# Variants of a minibinder against a Stenotrophomonas SPOR domain-containing protein

The starting design was an 81-residue, four-helix minibinder modelled against a SPOR domain-containing protein from Stenotrophomonas. All structures and binding effects reported here were predicted by computation, and none was measured.

Target sequence: MKASTLPVEHSFPTGTHGTTLVLMVCAGWLWAGLYASPYSATPTELSAATGRTATVRGRQLRIGAGHYSLSQKSLQAARRWLDRQGVTVRDQTLKETA

Starting design: MNEGLSALRIRTNYALRKLAEMSDEAKQELLDLVVEFRAAKGDYAEKKRIAEKLNAVVRKQGHLPHIVPIIIAKLDAILDQ

Modelled complex:
């Protein structure tokens, strides 16, 4: 309802030293990527992805073409944060058994 | 040190610098698209098309689309004036 569409972002440790998953949300869109250091201005090109929703499969978070392996702790933190932003998060972990 | 706040400032300053460096034509295209993005409201399909166009304009200028959220915020603030 507010006129402002300021971006929000949050960082989640990946368990890989120095590498952080950063998620940004603006007006219902997601930008995701792995940042090699806290001072990187953009994600590594190979890890960069955009999308509208997120999917969880096991310990993997998928956003568009991006696939990010996270600890269970970071995954749950990312799920909670995305839910607070109004982003749909689908859990497909058990649906893969068919 | 407060690395989270420093990182956000670094990303924001980078994105705004890249926006300022873009051609006048690209800036106008981004502005027009943000106007459409604001007008789309709850039309998910329309917002998706517009966001992909915004990403494409930024890519044509040689940048990753991850500066787009900050560009949207900057242009939205200008439009609110």
């Amino acid at each position: 309802m507010k006129a402002s569409t300021l971006p929000v972002e949050h960082s989640f440790p990946t368990g890989t030293h120095g590498t952080t998953l950063v998620l940004m949300v603006c007006a219902g869109w997601l930008w995701a990527g792995l940042y090699a250091s806290p001072y990187s201005a953009t994600p590594t090109e190979l890890s960069a992805a955009t999308g509208r929703t997120a999917t969880v499969r096991g310990r993997q978070l998928r956003i568009g073409a991006g696939h990010y392996s996270l600890s269970q702790k970071s995954l749950q933190a990312a799920r909670r944060w995305l839910d607070r932003q109004g982003v749909t998060v689908r859990d497909q972990t058990l649906k893969e058994t068919a | 040190m407060n690395e989270g706040l420093s990182a956000l400032r670094i990303r924001t300053n980078y994105a705004l610098r890249k926006l300022a460096e873009m051609s006048d034509e690209a800036k106008q295209e981004l502005l027009d698209l943000v106007v459409e993005f604001r007008a789309a409201k709850g039309d998910y399909a329309e917002k998706k098309r517009i966001a992909e166009k915004l990403n494409a304009v930024v890519r044509k200028q040689g940048h990753l689309p991850h500066i787009v959220p900050i560009i949207i915020a900057k242009l939205d603030a200008i439009l609110d004036q």

On binder helix 1, Ile10 and Tyr14 lay against the target loop spanning Tyr39 to Thr42, and Arg11 formed a salt bridge with target Glu9. Helices 2 and 3 met target Trp29, while helix 4 covered the target strand residues Met24, Cys26 and Trp31. Each variant was built on, and compared with, the best design at that point, termed the reference.

## Helices 1 and 3 at the target's loops and tryptophans

With Asn55Ser, the reference was predicted to remain the better binder. Asn55, on helix 3, had only grazed target Trp31 and Thr50, yet the serine variant could not be placed reliably on the target. Such faint contacts did not explain the decline.

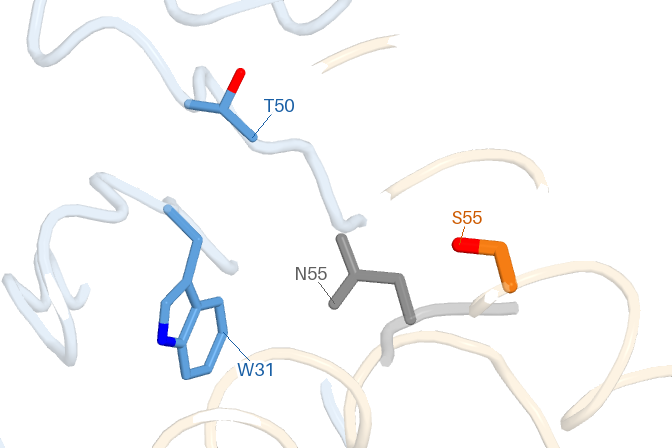
Asn55Ser near target Trp31 and Thr50, with the old side chain in gray, the new one in orange and target residues in blue. Dashes in these pictures mark polar contacts in a single prediction; the discussion ignores those that don't recur across predictions.

Ile10Phe appeared strongly unfavorable to predicted binding. Ile10 had rested against target Tyr39 and Ala41, and no dependable binding mode emerged with phenylalanine. The aromatic ring may have been too bulky for this spot on the loop.

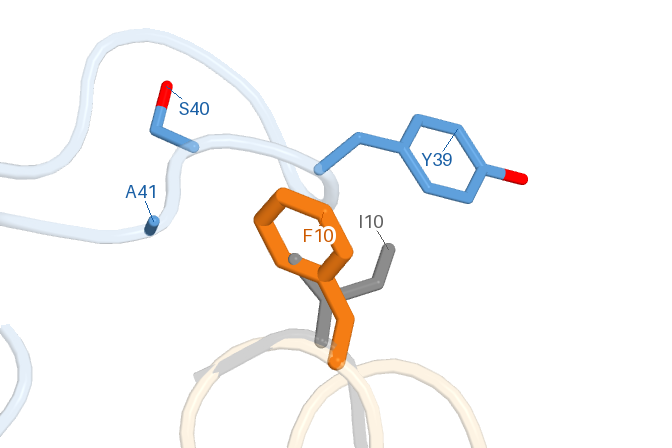
Ile10Phe laid onto the earlier design's pose, with target Tyr39, Ser40 and Ala41.

Given Ala51Ile, the variant was expected to surpass the reference in binding. Alanine on helix 3 had reached only target Trp29, whereas isoleucine met both Trp29 and Trp31. The larger branched side chain probably buried more of the two indole rings. Although binder Ala73 lost contact with target Leu6, the mutation was carried forward.

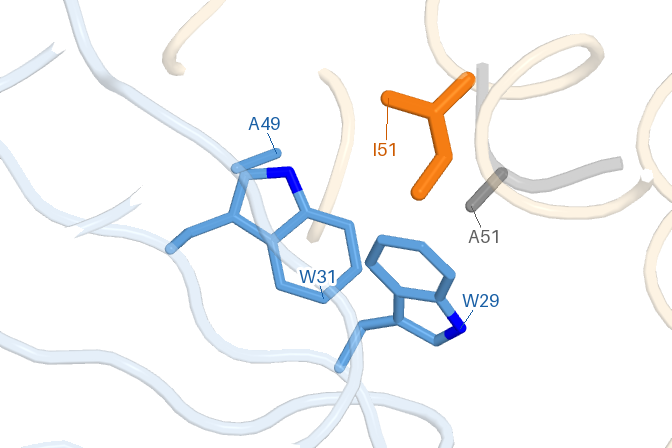
Ala51Ile with target Trp29, Trp31 and Ala49.

After Ile51Met, computed binding dropped. Methionine kept target Trp31 but gave up Trp29, while binder Phe37 and Leu64 parted from target Ala27 and Pro43, respectively. A flexible, unbranched chain seemed less able to span the tryptophans, and isoleucine was retained.

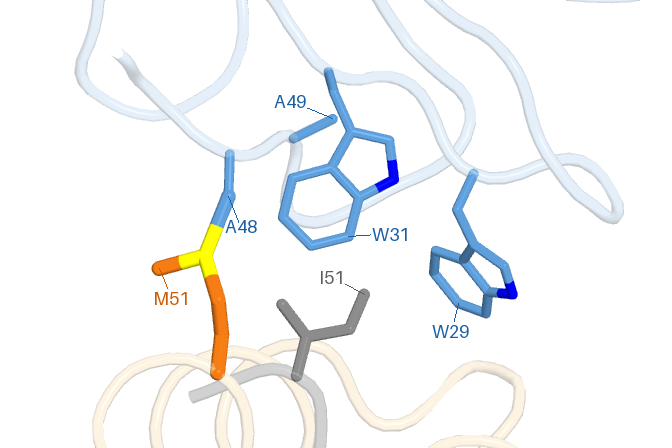
Ile51Met with target Trp29, Trp31, Ala48 and Ala49.

Ile10Gln left the reference the better predicted binder by a wide margin. Isoleucine's contacts with target Tyr39 and Ala41 gave way to an uncertain pose. As both a polar amide and a large ring had fared badly, the site appeared to prefer a compact aliphatic group.

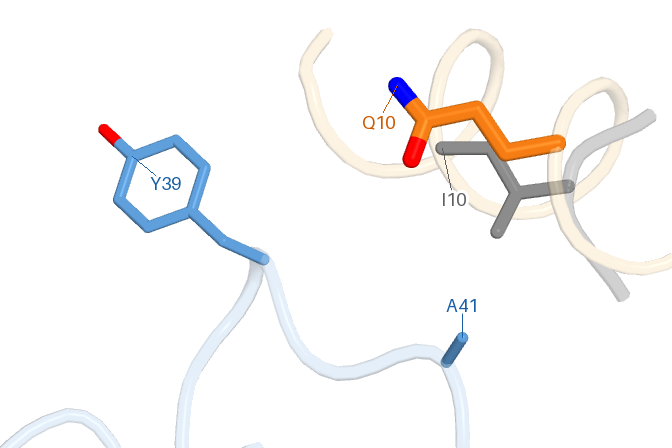
Ile10Gln with target Tyr39 and Ala41.

Lys47Val was modelled as highly unfavorable to binding. Lys47 had made no consistent target contact, so the interface did not account for the variant's poorly defined pose. Valine's low helix propensity might have disturbed helix 3.

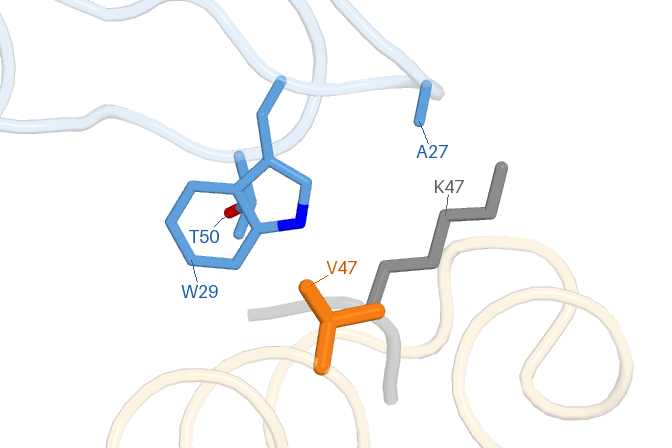
Lys47Val with target Ala27, Trp29 and Thr50.

## Helices 1 and 4 along the target's strands and loop

Given His66Trp, the variant was expected to fall short of the reference in binding. In this reference, His66 on helix 4 hydrogen-bonded to the backbone of target Ala41 and lay against Thr42 and Pro43. Tryptophan kept that packing and added target Leu46, but the hydrogen bond disappeared, as did the contact of binder Leu64 with target Pro43. Extra nonpolar surface apparently did not repay these losses.

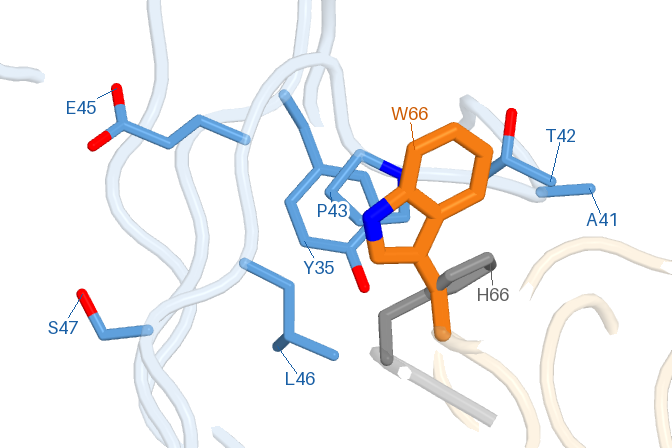
His66Trp with target Ala41, Thr42, Pro43 and Leu46.

With Arg11Ile, predicted binding fell sharply. Besides pairing with target Glu9, Arg11 had hydrogen-bonded to the backbone of target Pro38 and leaned on Val22, Tyr35 and Ala41. The variant had no reliable placement, plausibly because isoleucine lacks arginine's reach, charge and side-chain hydrogen-bond donors.

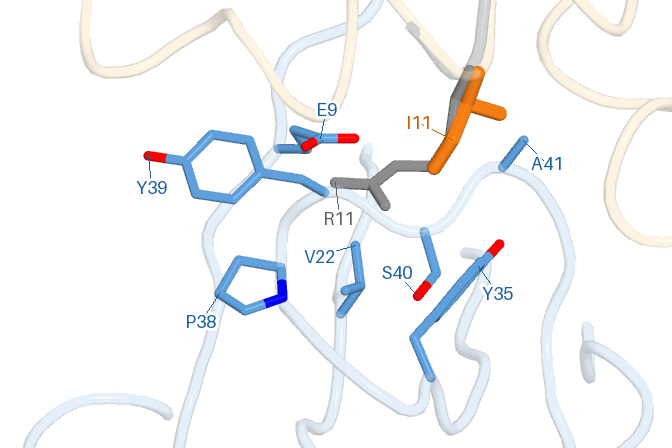
Arg11Ile laid onto the earlier design's pose, with target Glu9, Val22, Tyr35, Pro38 and Ala41.

When Arg11Met and Tyr14Ile were combined, the reference remained by far the better predicted binder. The mutations removed the arginine that paired with target Glu9 and the ring that covered target Ala41 and Thr42, and the pose became uncertain. The result fitted a need for arginine at binder position 11, but the effect of Tyr14Ile could not be separated.

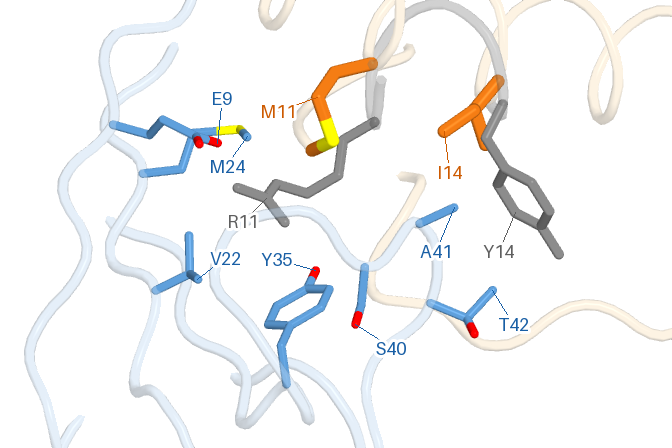
Arg11Met and Tyr14Ile laid onto the earlier design's pose, with target Glu9, Tyr35, Ala41 and Thr42.

Pro69Val appeared very damaging to modelled binding. Pro69, on helix 4, had nestled against target Met24 and Trp31, whereas the valine variant found no well-defined position. Because valine is also small and nonpolar, proline's ring shape or backbone constraint may have mattered.

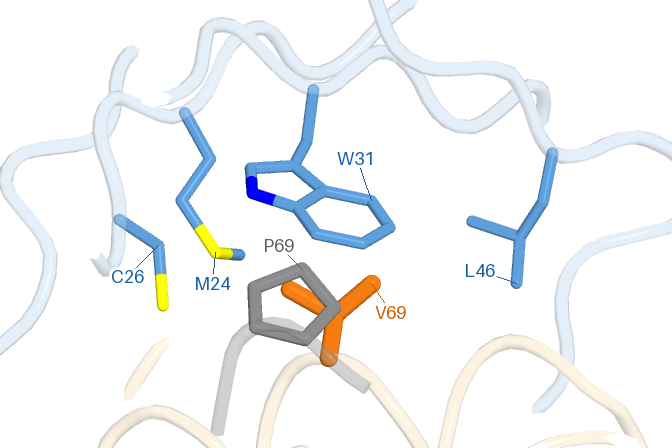
Pro69Val with target Met24, Cys26, Trp31 and Leu46.

## The binder's amino terminus

Given Met1Ser, the variant was expected to bind better than the reference. Neither residue engaged the target consistently, so the contacts offered no explanation. The mutation was carried forward.

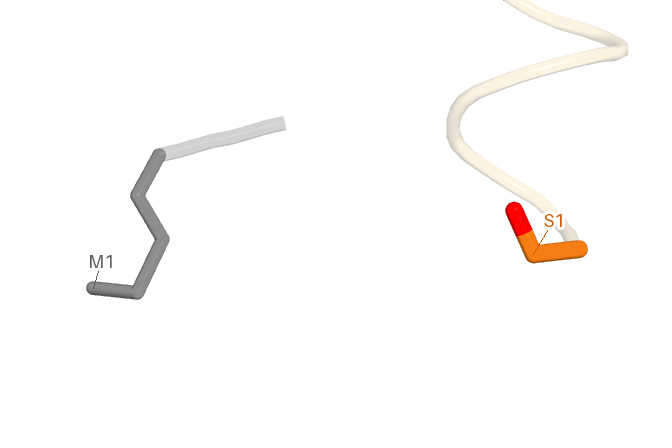
Met1Ser, with the old binder laid onto the new pose and no target residue close enough to be drawn.

With Ala7Pro, computed binding rose. Alanine had touched target Tyr39, and proline extended that contact to target Pro38, although binder Glu3 no longer met Tyr39. Proline is often tolerated at the start of a helix, and here it may have stiffened helix 1 while adding nonpolar surface against the loop. This variant became the reference.

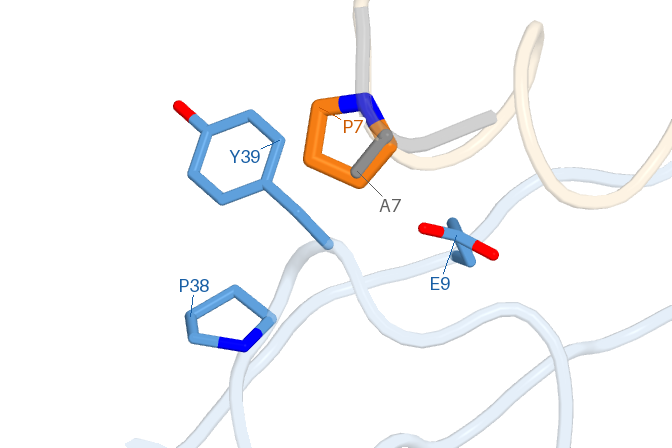
Binder Ala7Pro with target Glu9, Pro38 and Tyr39.

## Around target Trp29 and Thr50

Ile51Gln with Asn55Asp left the reference much the stronger predicted binder. In the reference, Ile51 spanned target Trp29 and Trp31, and Asn55 hydrogen-bonded to target Thr50. Gln51 bonded to Thr50 instead of covering the rings, and Asp55 only brushed that threonine. Binder Phe37 and Tyr44 also lost target Ala27 and Trp29, respectively. Uncovering the tryptophans was a likely cost, though neither mutation was tested alone.

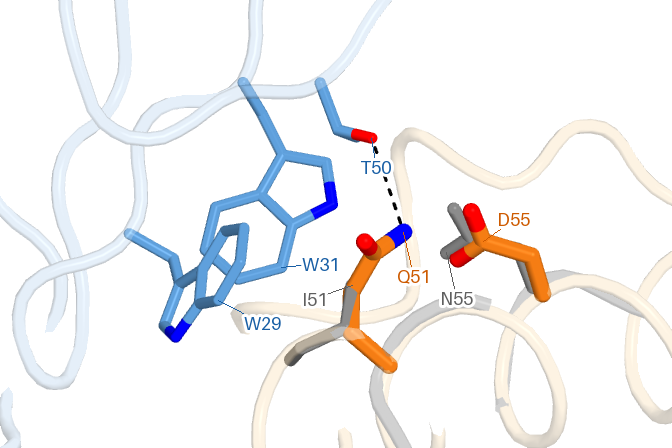
Ile51Gln and Asn55Asp with target Trp29, Trp31 and Thr50.

The pair Asn55Ala and Leu64Gly seemed unfavorable to predicted binding. Asn55 had bonded to target Thr50, and the loop residue Leu64 had lain on target Pro43 and Glu45, but neither replacement held a lasting contact. Binder His66 also lost its hydrogen bond to target Ala41, while binder Ile72 gained target Ala27. Either truncation could have been responsible.

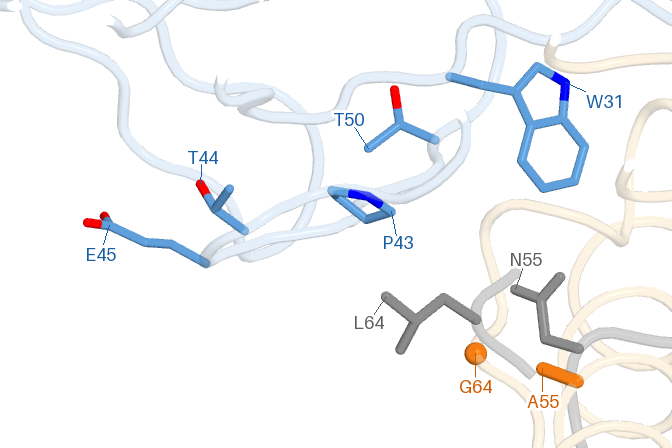
Leu64Gly and Asn55Ala with target Trp31, Pro43, Glu45 and Thr50.

Given Arg9Glu and Lys48Gly, the variant was expected to outperform the reference as a binder. Binder position 9 had no persistent target contact before or after, and Gly48 only skimmed target Trp29, against which lysine had packed. The contacts therefore did not explain the gain, although reduced positive charge may have contributed. Both mutations were kept, with their separate effects unresolved.

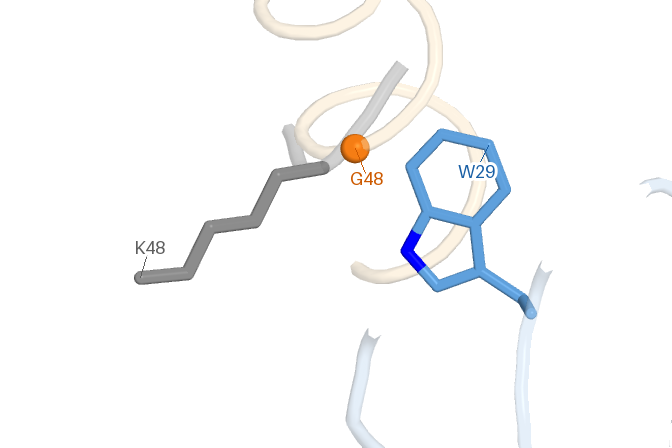
Lys48Gly with target Trp29.

## Around target Met24, Cys26 and Ala27

With Pro69Ile, modelled binding dropped steeply. Pro69 now contacted target Pro7, Met24, Cys26 and Trp31, and isoleucine exchanged Pro7 for Val25. Binder Leu8, Arg11 and Leu64 gained contacts, but Leu64 left target Glu45, and the hydrogen bonds from binder Asn55 to target Thr50 and from the binder Pro65 backbone to target Trp31 were lost. The larger residue probably shifted the interface out of alignment.

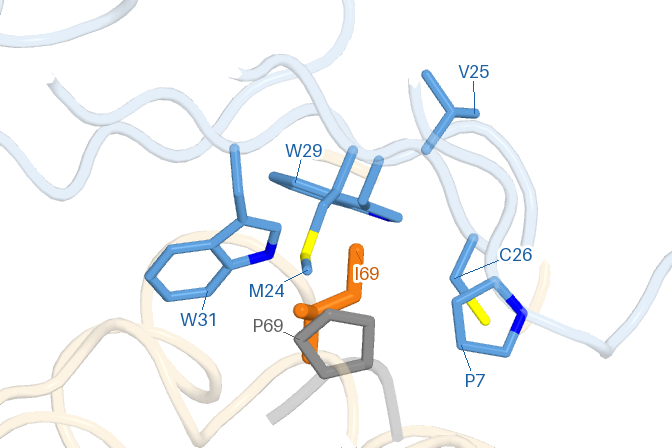
Pro69Ile with target Pro7, Met24, Val25, Cys26 and Trp31.

After Pro69Arg, the reference was predicted to be far the better binder. A long, charged side chain replaced proline at the largely nonpolar patch around target Met24, Cys26 and Trp31, and no trustworthy pose resulted. Taken with valine and isoleucine, this suggested a close fit particular to proline.

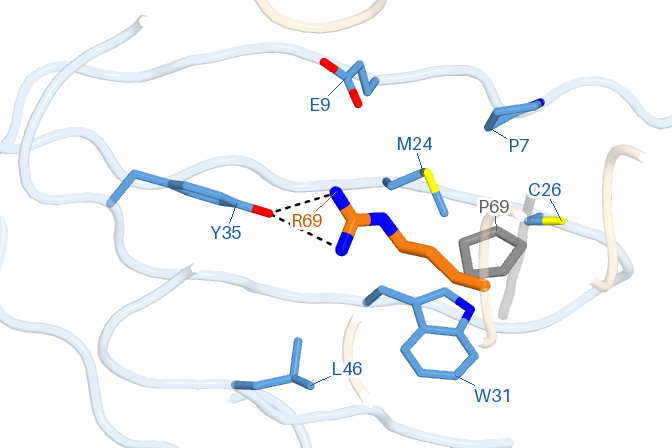
Pro69Arg with target Pro7, Glu9, Met24, Cys26 and Trp31.

Arg38Tyr appeared inconsequential for predicted binding. Arg38, on helix 2, had no regular target partner, and tyrosine made only glancing contact with target Ala27, while binder Asp76 lost its packing against target Thr5. The position seemed peripheral, and the mutation was not kept.

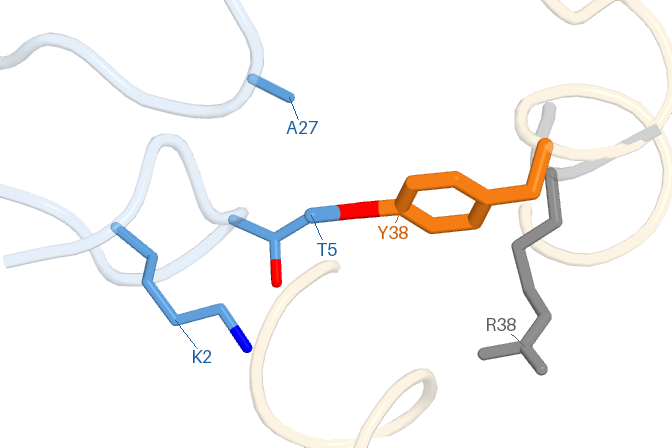
Arg38Tyr with target Lys2, Thr5 and Ala27.

## The interface as a whole

The best design carried Met1Ser, Ala7Pro, Arg9Glu, Lys48Gly and Ala51Ile. It was predicted to bind far better than the starting design, and its interface was modelled with confidence.

Final design: SNEGLSPLEIRTNYALRKLAEMSDEAKQELLDLVVEFRAAKGDYAEKGRIIEKLNAVVRKQGHLPHIVPIIIAKLDAILDQ

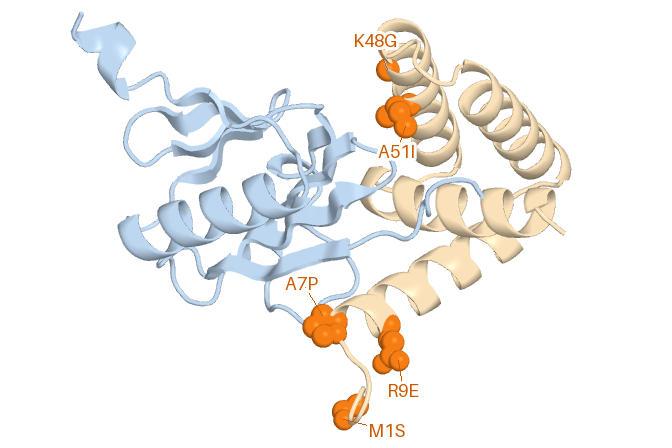
The final complex, with the target in pale blue, the binder in pale orange and side chains that differ from the start as orange spheres.

On binder helix 1, the predictions favored arginine at position 11 to pair with target Glu9 and bond to the loop backbone, a compact aliphatic residue at position 10 against target Tyr39 and Ala41, and proline at position 7 against target Pro38 and Tyr39. Over the target's strands, they favored a branched hydrophobic side chain at binder position 51, spanning Trp29 and Trp31, and proline at binder position 69, on the patch around Met24 and Cys26. The binder's hydrogen-bonding His66 and Asn55 were also preferred to the alternatives tried, while support for Tyr14 and Leu64 came only from paired mutations.

The predictions disfavored replacing binder Arg11 or Pro69, placing an aromatic or polar residue at position 10, and trading hydrogen bonds for bulk. They also favored keeping binder Lys47, a reminder that a residue without consistent target contacts was not necessarily free to change.